A tryptophan on a strand of the target, a VRR-NUC domain-containing protein from Holdemania massiliensis, offers a broad aromatic surface around which several side chains of an 88-residue minibinder gather. All structures here are computed, and the effect of each swap is inferred from them rather than measured.

Target sequence: MSLRNSKSYKTLEAELEKRLVDKVTNLGGLAWKFTSQGTVGVPDRIILFCGKIFFVEMKAPGKDLREIQQWRKHQLEREGFTVLRLRTKEEVDEFVDHLVHAEIQSQRESERRIAEIFGTKREGDQNAI

Starting binder: MSERGEGVSEEEERELFGRLFRALLEVRDAARRGASREERAEAFERGYAAYIAVQMRVFGMSREDAEANLADERENPDLARRYVERNR

Predicted starting complex, target first:
């Protein structure tokens, strides 16, 4: 760990990502890495669980999607995918809890509820612009 | 214009992403309609192959690295069957 005594935004996002991946795979899902080492505005992970597909972007607390990431998110949503932004350990845990409850509910209903909580309608709520 | 990966054109990149997205929609749609285990496994295999193609050709990864990015076990020719079995 290169910054043990202070956490950078990259370290916080990496910790959130690891938490997400560990919890999803523990449930038997998949968390395919979807980013390059680069400059592409694609989401960080593709989550596959019981036929549900989510594109997930990890963001440090207080950070929001850049314009290129917002454009990509909109493109994926037009294709019919749910794109999520997870910013805290609590949001990761809540998302995973909703995945677990989806085993009891219809896939369409659980996807709709997850999108309402973590999806597009929340993207701009925290911007002071 | 900067290329992504090993120099594929923007058109090829869009085609590769498009194949991935369509394959992933098929995975979701097969599950939503309650398709057979065989049909769901076939859809997953196509999605896995399309994902690997994006990792290799757009993101420039070796096949070994692309397959190591998965949260699951290493390369396994039965990945589709195992996914369907674990995600009942």
């Amino acid at each position: 760990m290169s910054l043990r005594n202070s956490k950078s935004y990259k370290t916080l996002e990496a910790e959130l990502e690891k938490r997400l991946v560990d919890k999803v795979t523990n449930l038997g899902g998949l968390a395919w890495k979807f980013t390059s080492q680069g400059t592409v505005g694609v989401p960080d992970r593709i989550i596959l669980f019981c036929g549900k597909i989510f594109f997930v972007e990890m963001k440090a607390p207080g950070k929001d999607l850049r314009e290129i990431q917002q454009w990509r998110k909109h493109q994926l949503e037009r294709e019919g995918f749910t794109v999520l932004r997870l910013r805290t350990k609590e949001e990761v845990d809540e998302f995973v809890d909703h995945l677990v409850h989806a085993e009891i509910q219809s896939q369409r209903e659980s996807e709709r509820r997850i999108a309402e909580i973590f999806g597009t309608k929340r993207e701009g709520d925290q911007n002071a612009i | 214009m900067s290329e992504r990966g090993e120099g594929v054109s923007e058109e090829e990149e869009r085609e590769l992403f498009g194949r991935l997205f369509r394959a992933l929609l098929e995975v979701r749609d097969a599950a939503r309609r309650g398709a057979s285990r065989e049909e769901r496994a076939e859809a997953f295999e196509r999605g896995y192959a399309a994902y690997i193609a994006v990792q290799m050709r757009v993101f420039g990864m070796s096949r070994e690295d692309a397959e190591a990015n998965l949260a699951d076990e290493r390369e396994n020719p039965d990945l589709a069957r195992r996914y369907v079995e674990r995600n009942r």

That tryptophan, W32, meets binder F44, Y48 and Y51 from helix 2 and L70 from helix 3. Binder helix 1 covers a hydrophobic patch formed by target F34, I46, F55, L76 and F81. Each trial alters the incumbent, the best design so far, and its swaps carry forward only if they improve on it.

## Trial 1

With G to L at position 47 and Y to V at position 51, predicted binding appears unaffected. In helix 2, leucine reaches target W32 and L48, where glycine only grazed W32. Valine gives up a hydrogen bond to the target K33 backbone but meets F34. The pose shifts, and gains may offset losses.

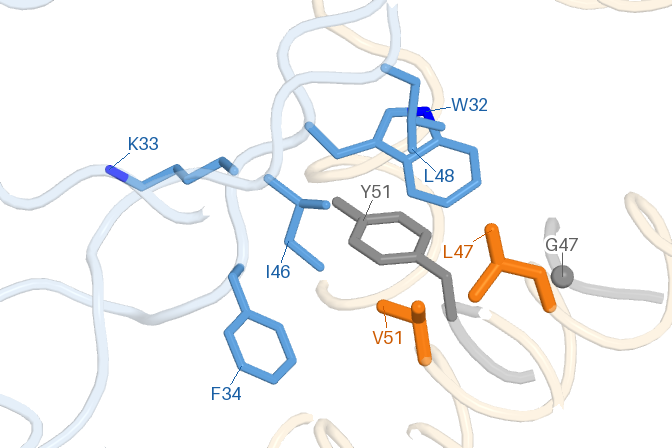
Binder positions 47 (G to L) and 51 (Y to V), old side chains gray and new orange, with target W32, K33, F34 and L48 in blue. Only one of the repeated predictions is pictured each time, with dashes for its possible hydrogen bonds; the description keeps to bonds found in a majority of the models.

## Trial 2

Swapping L to Q at position 24 and R to E at position 32 is predicted to strongly disfavor complex formation. These helix 1 residues had rested on target I46 and F81 and paired with target E111, respectively. No reliable pose emerges, plausibly because an amide enters a greasy patch while an acid faces another acid.

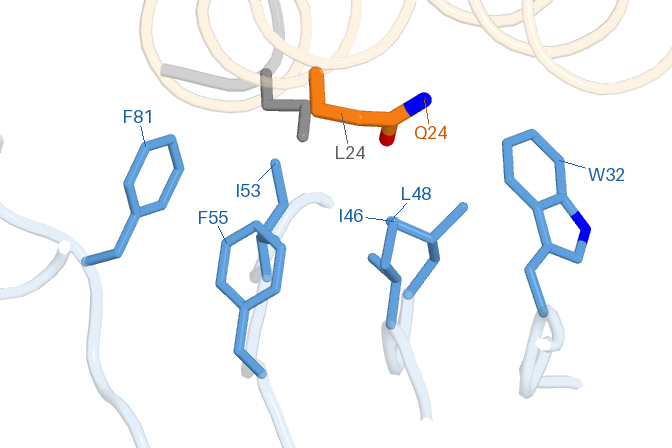
L to Q at position 24, with target I46, F55 and F81.

## Trial 3

F to I at position 21 and R to H at position 86 give a binder expected to be poorer than the incumbent. Isoleucine keeps target L76 and F81 and adds E79, but loses F55 as the pose shifts, perhaps lacking the ring's reach. In helix 4, histidine drops a faint contact with target G28.

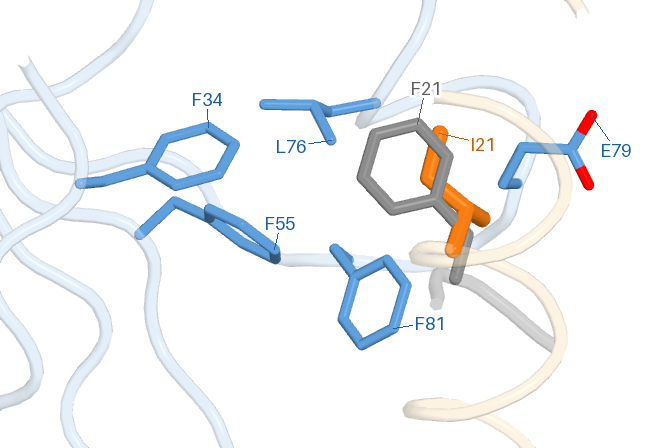
F to I at position 21, with target F55, L76, E79 and F81.

## Trial 4

With L to P at position 70 and N to K at position 87, modelled binding appears unchanged. Proline leaves target W32. Lysine, in the terminal loop, forfeits hydrogen bonds to the backbones of target G28 and C50 and only brushes Q107. The shifted pose adds packing on target F34, V40 and I53, which may compensate.

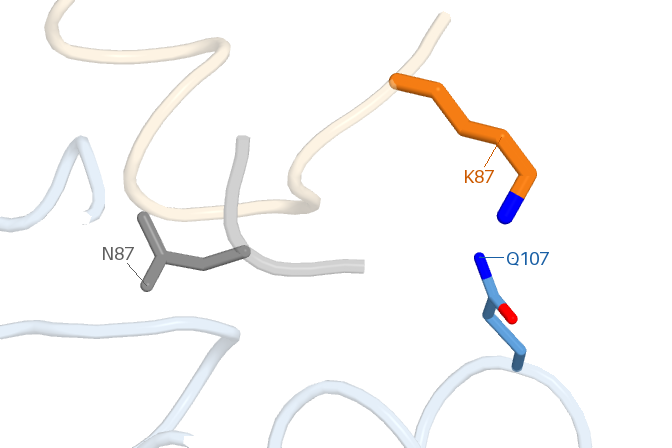
N to K at position 87 near target Q107, with the old binder laid onto the new pose.

## Trial 5

Swapping F to M at position 21 and L to M at position 24 is expected to strongly disfavor the complex. Binder M21 trades target F55 for E79, while M24 trades target I46 for W32, L48 and I53. Both remain hydrophobic, so the patch probably cares about shape as well as greasiness.

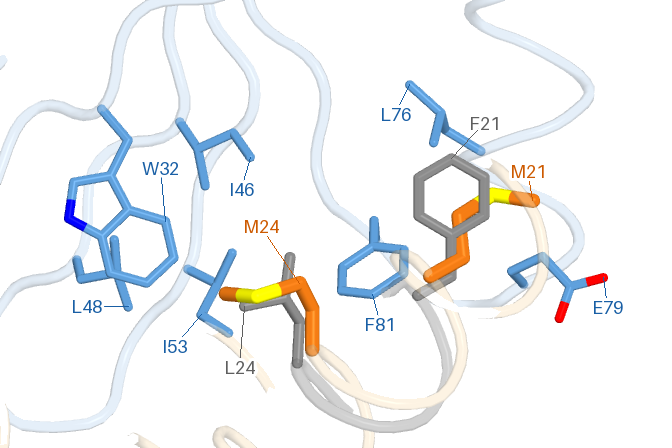
F to M at position 21 and L to M at position 24, with target W32, I46, L76 and F81.

## Trial 6

F to L at position 17 and D to M at position 72 give a binder predicted to match the incumbent. Where the helix 1 ring lay against target F34, leucine merely skims F34, V40 and R72. Loop position 72 loses target L30. Neither original contact seems essential.

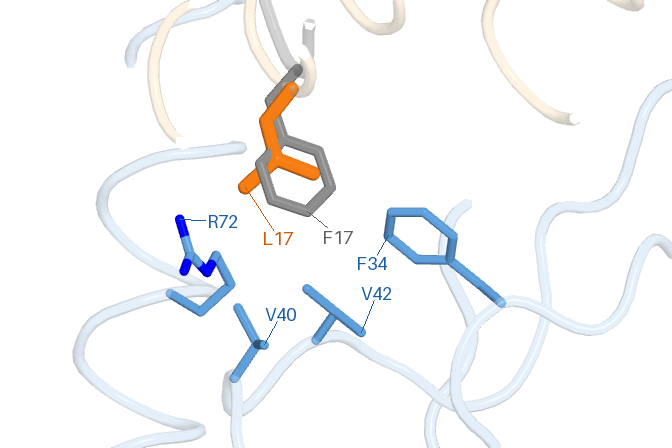
F to L at position 17, with target F34, V40 and R72.

## Trial 7

With R to V at position 28 and A to T at position 71, computed binding appears greatly diminished. Valine, in helix 1, still meets target I53 but cannot supply arginine's hydrogen bond to the target G80 backbone. Loop position 71 loses target T25, and binder N87 loses its bond to target G28. Any of these losses could contribute.

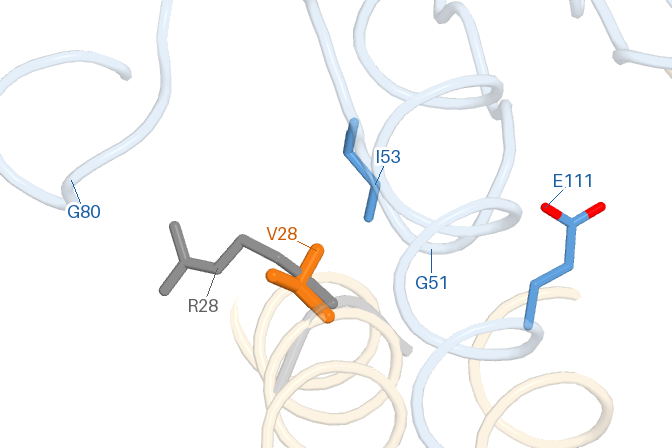
R to V at position 28, with target I53 and G80.

## Trial 8

Swapping L to F at position 25 and G to I at position 47 is predicted to weigh heavily against complex formation. Leucine had leaned on target F81, and glycine had grazed target W32. Added bulk may crowd the interface, but there is no dependable pose to show it.

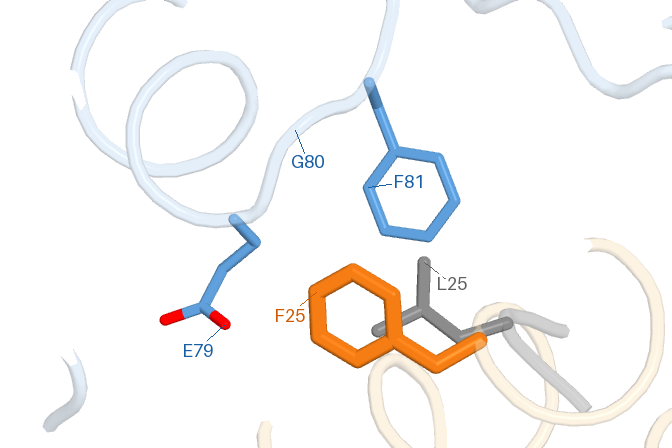
L to F at position 25, with target E79, G80 and F81.

## Trial 9

L to F at position 25, now with F to Y at position 44, gives a predicted poorer binder. Binder F25 spreads from target F81 onto E79 and G80, and Y44 retains target L30 and W32. New salt bridges appear, yet binder F21 loses target F55 and binder N87 its bond to target G28. Extra contacts need not mean a better fit.

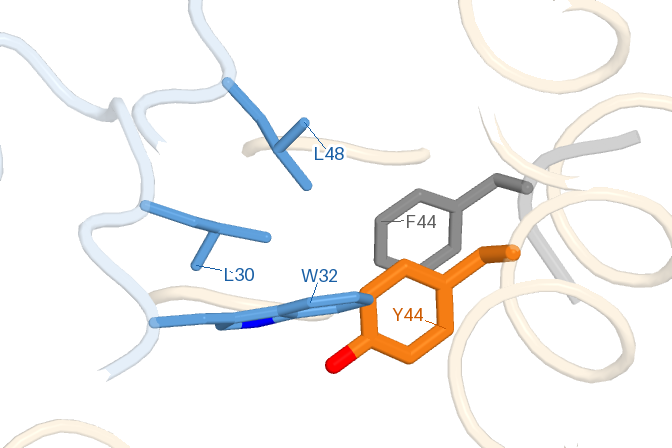
F to Y at position 44, with target L30, W32 and L48.

## Trial 10

With Y to F at position 51 and L to A at position 70, predicted binding appears enhanced, and this design becomes the incumbent. Phenylalanine sacrifices the hydrogen bond to target K33, but keeps packing against W32 and K33 and adds F34 and I46. Alanine stays on target W32 and now hydrogen bonds to it through its own backbone, while binder N69 pairs backbone to backbone with target K33. Trimming these side chains may let the binder settle against the strand, though neither swap is tested alone.

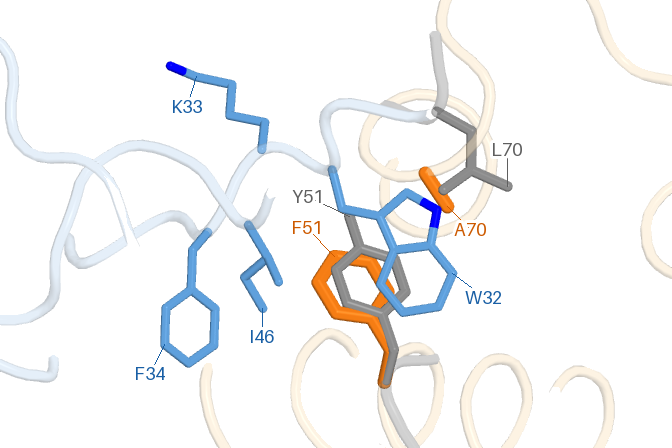
Y to F at position 51 and L to A at position 70, with target W32, K33, F34 and I46.

## Trial 11

Swapping G to A at position 47 and Y to L at position 48 is expected to favor complex formation, and both swaps join the incumbent. As before, position 47 grazes target W32 and position 48 rests against it, so the local contacts explain little. Alanine may steady helix 2, since it generally suits helices better than glycine does.

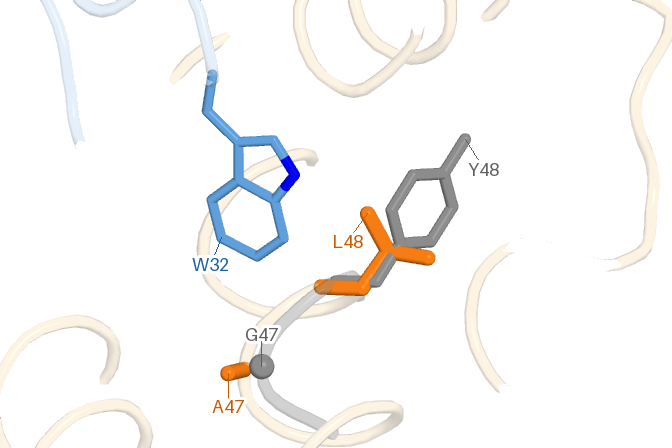
G to A at position 47 and Y to L at position 48, with target W32.

## Trial 12

F to G at position 21 and R to Y at position 32 give a binder predicted to be far poorer. Glycine abandons target F55 and L76 and scarcely reaches F81, probably leaving a hollow. Tyrosine loses the salt bridge to target E111 and makes only glancing contacts there.

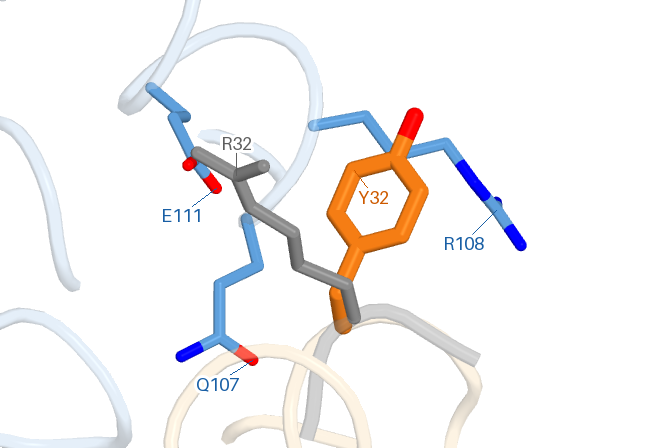
R to Y at position 32, with target Q107, R108 and E111.

## Trial 13

With R to E at position 28 and A to S at position 31, modelled binding appears unaffected. Glutamate loses the bond to target G80, but lies along K52 and I53 and hydrogen bonds to the I53 backbone, a possible substitute. Serine stays on target G51. Binder R32 loses its salt bridge with target E111, suggesting that this pair is dispensable.

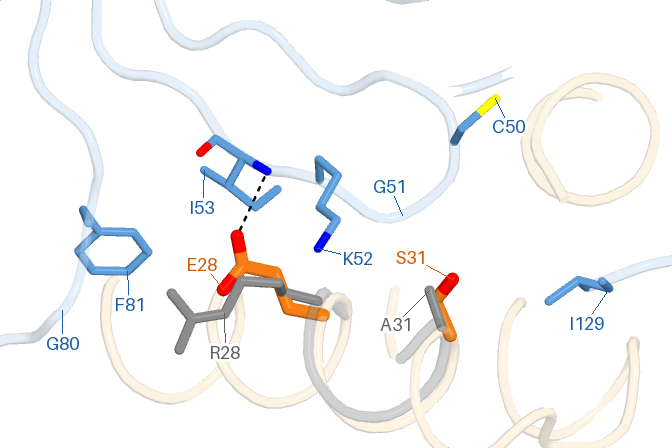
R to E at position 28 and A to S at position 31, with target G51, K52, I53 and G80.

## Trial 14

Swapping L to I at position 48 and F to E at position 51 is predicted to sharply disfavor the complex. Leucine had covered target W32, and the ring had nestled among target W32, K33, F34 and I46. No trustworthy pose remains. Burying a charge is the likeliest cost, though branched isoleucine may also strain the helix.

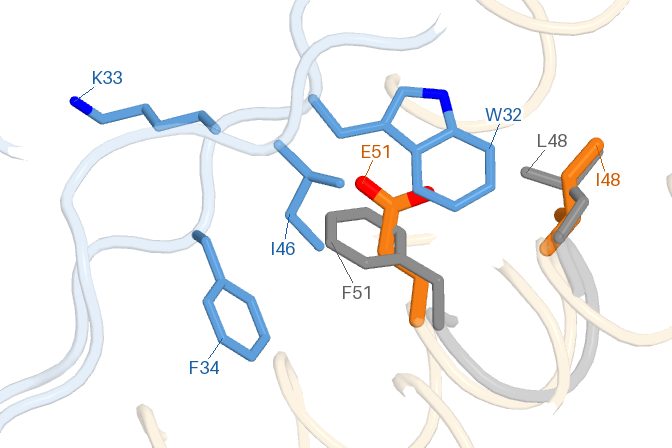
L to I at position 48 and F to E at position 51, laid onto the earlier design's pose, with target W32, K33, F34 and I46.

## Trial 15

Q to L at position 55 and Y to H at position 83 give a binder expected to be poorer. Position 55, in helix 2, has only slight contact either way. In helix 4, histidine loses tyrosine's hydrogen bond to the target G51 backbone, perhaps because it is shorter. Binder N69 also leaves target K33, and A70 stops packing on target W32.

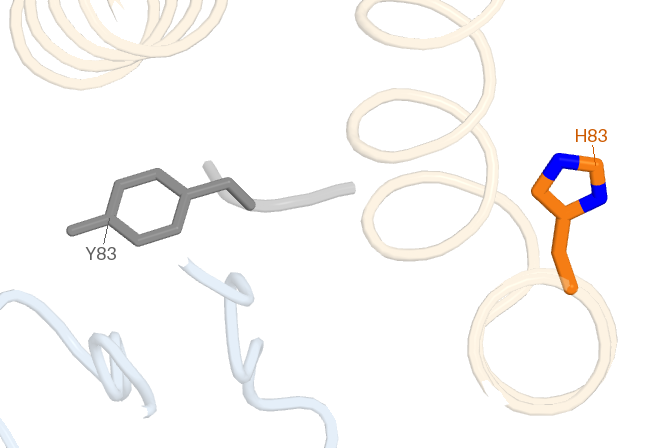
Y to H at position 83, with the old binder laid onto the new pose and no target residue near enough to draw.

## Trial 16

With L to A at position 48 and D to M at position 72, computed binding appears diminished. Alanine still meets target W32, and methionine exchanges a faint touch on target V21 for packing on L30. Binder N69 loses its backbone bond to target K33. Since methionine was tolerated in trial 6, thinner cover over the tryptophan is the likelier cause.

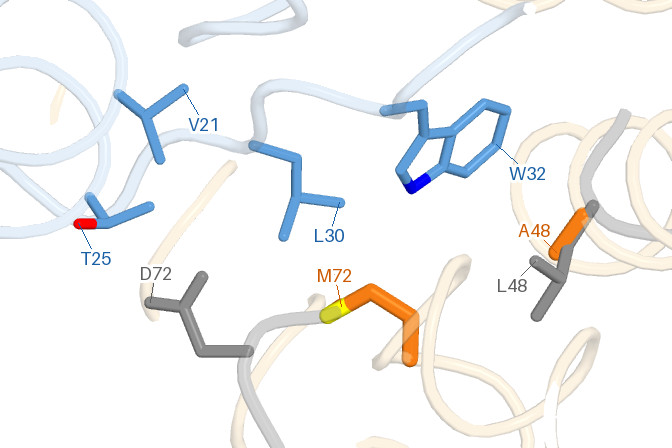
L to A at position 48 and D to M at position 72, with target V21, L30 and W32.

## Trial 17

Swapping A to S at position 31 and D to M at position 72 is predicted to leave complex formation unaffected. Serine replaces packing on target G51 with a hydrogen bond to the C50 backbone, while methionine finds no lasting partner. Both positions seem permissive.

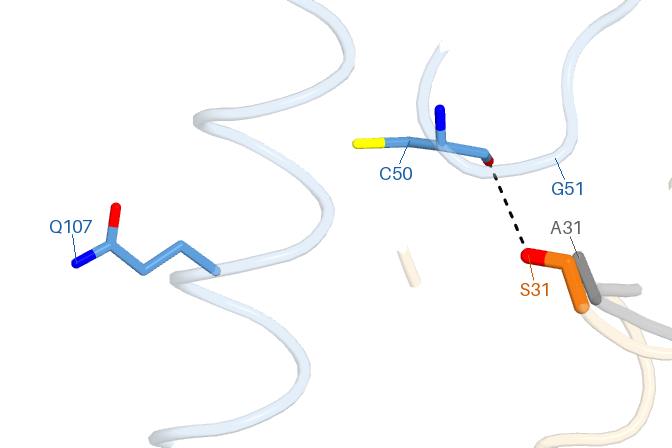
A to S at position 31, with target C50 and G51.

## Trial 18

N to F at position 69 and A to I at position 70 give a predicted poorer binder. Phenylalanine still touches target K33, but isoleucine leaves target W32, and both backbone hydrogen bonds vanish. Larger side chains may hold helix 3 away from the strand.

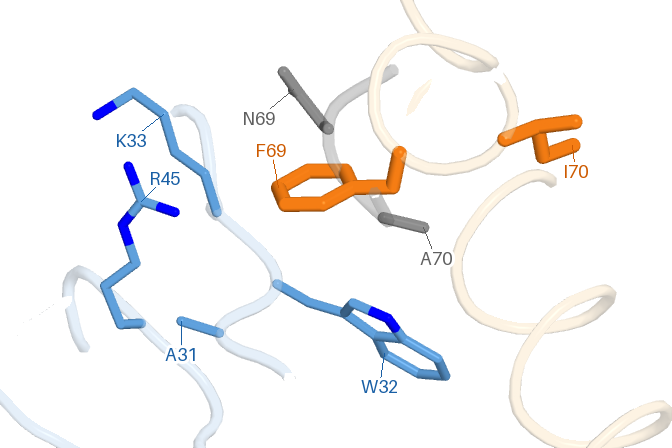
N to F at position 69 and A to I at position 70 near target W32 and K33, with the old binder laid onto the new pose.

## What the target wants

The best design comes from trial 11 and carries A47, L48, F51 and A70. Its modelled interface is confident, and it is predicted to bind far better than the start.

Final binder: MSERGEGVSEEEERELFGRLFRALLEVRDAARRGASREERAEAFERALAAFIAVQMRVFGMSREDAEANAADERENPDLARRYVERNR

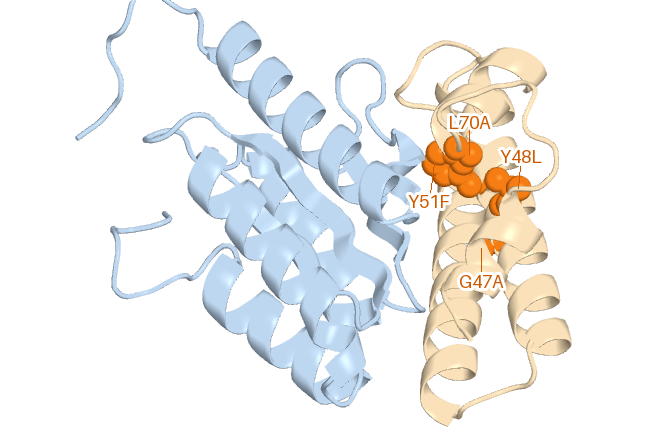
The final complex, with the target pale blue, the binder pale orange and side chains that differ from the start as orange spheres.

Because swaps come in pairs, preferences at single positions remain inferences. On binder helix 1, the predictions favor F21, L24 and L25 against the hydrophobic patch around target F55 and F81. Around target W32, they favor nonpolar rings at binder positions 44 and 51, leucine at 48 and alanine at 47. They also favor binder N69 with a small A70, whose backbones bond to the target strand, and side chains at 28 and 83 that can hydrogen bond to the target backbone.

Binder positions 17, 31, 72 and 87 appear more forgiving. The predictions argue against polar or charged groups at 24 and 51, replacing the ring at 21, shrinking 48 to alanine, and adding bulk at 25, 69 and 70.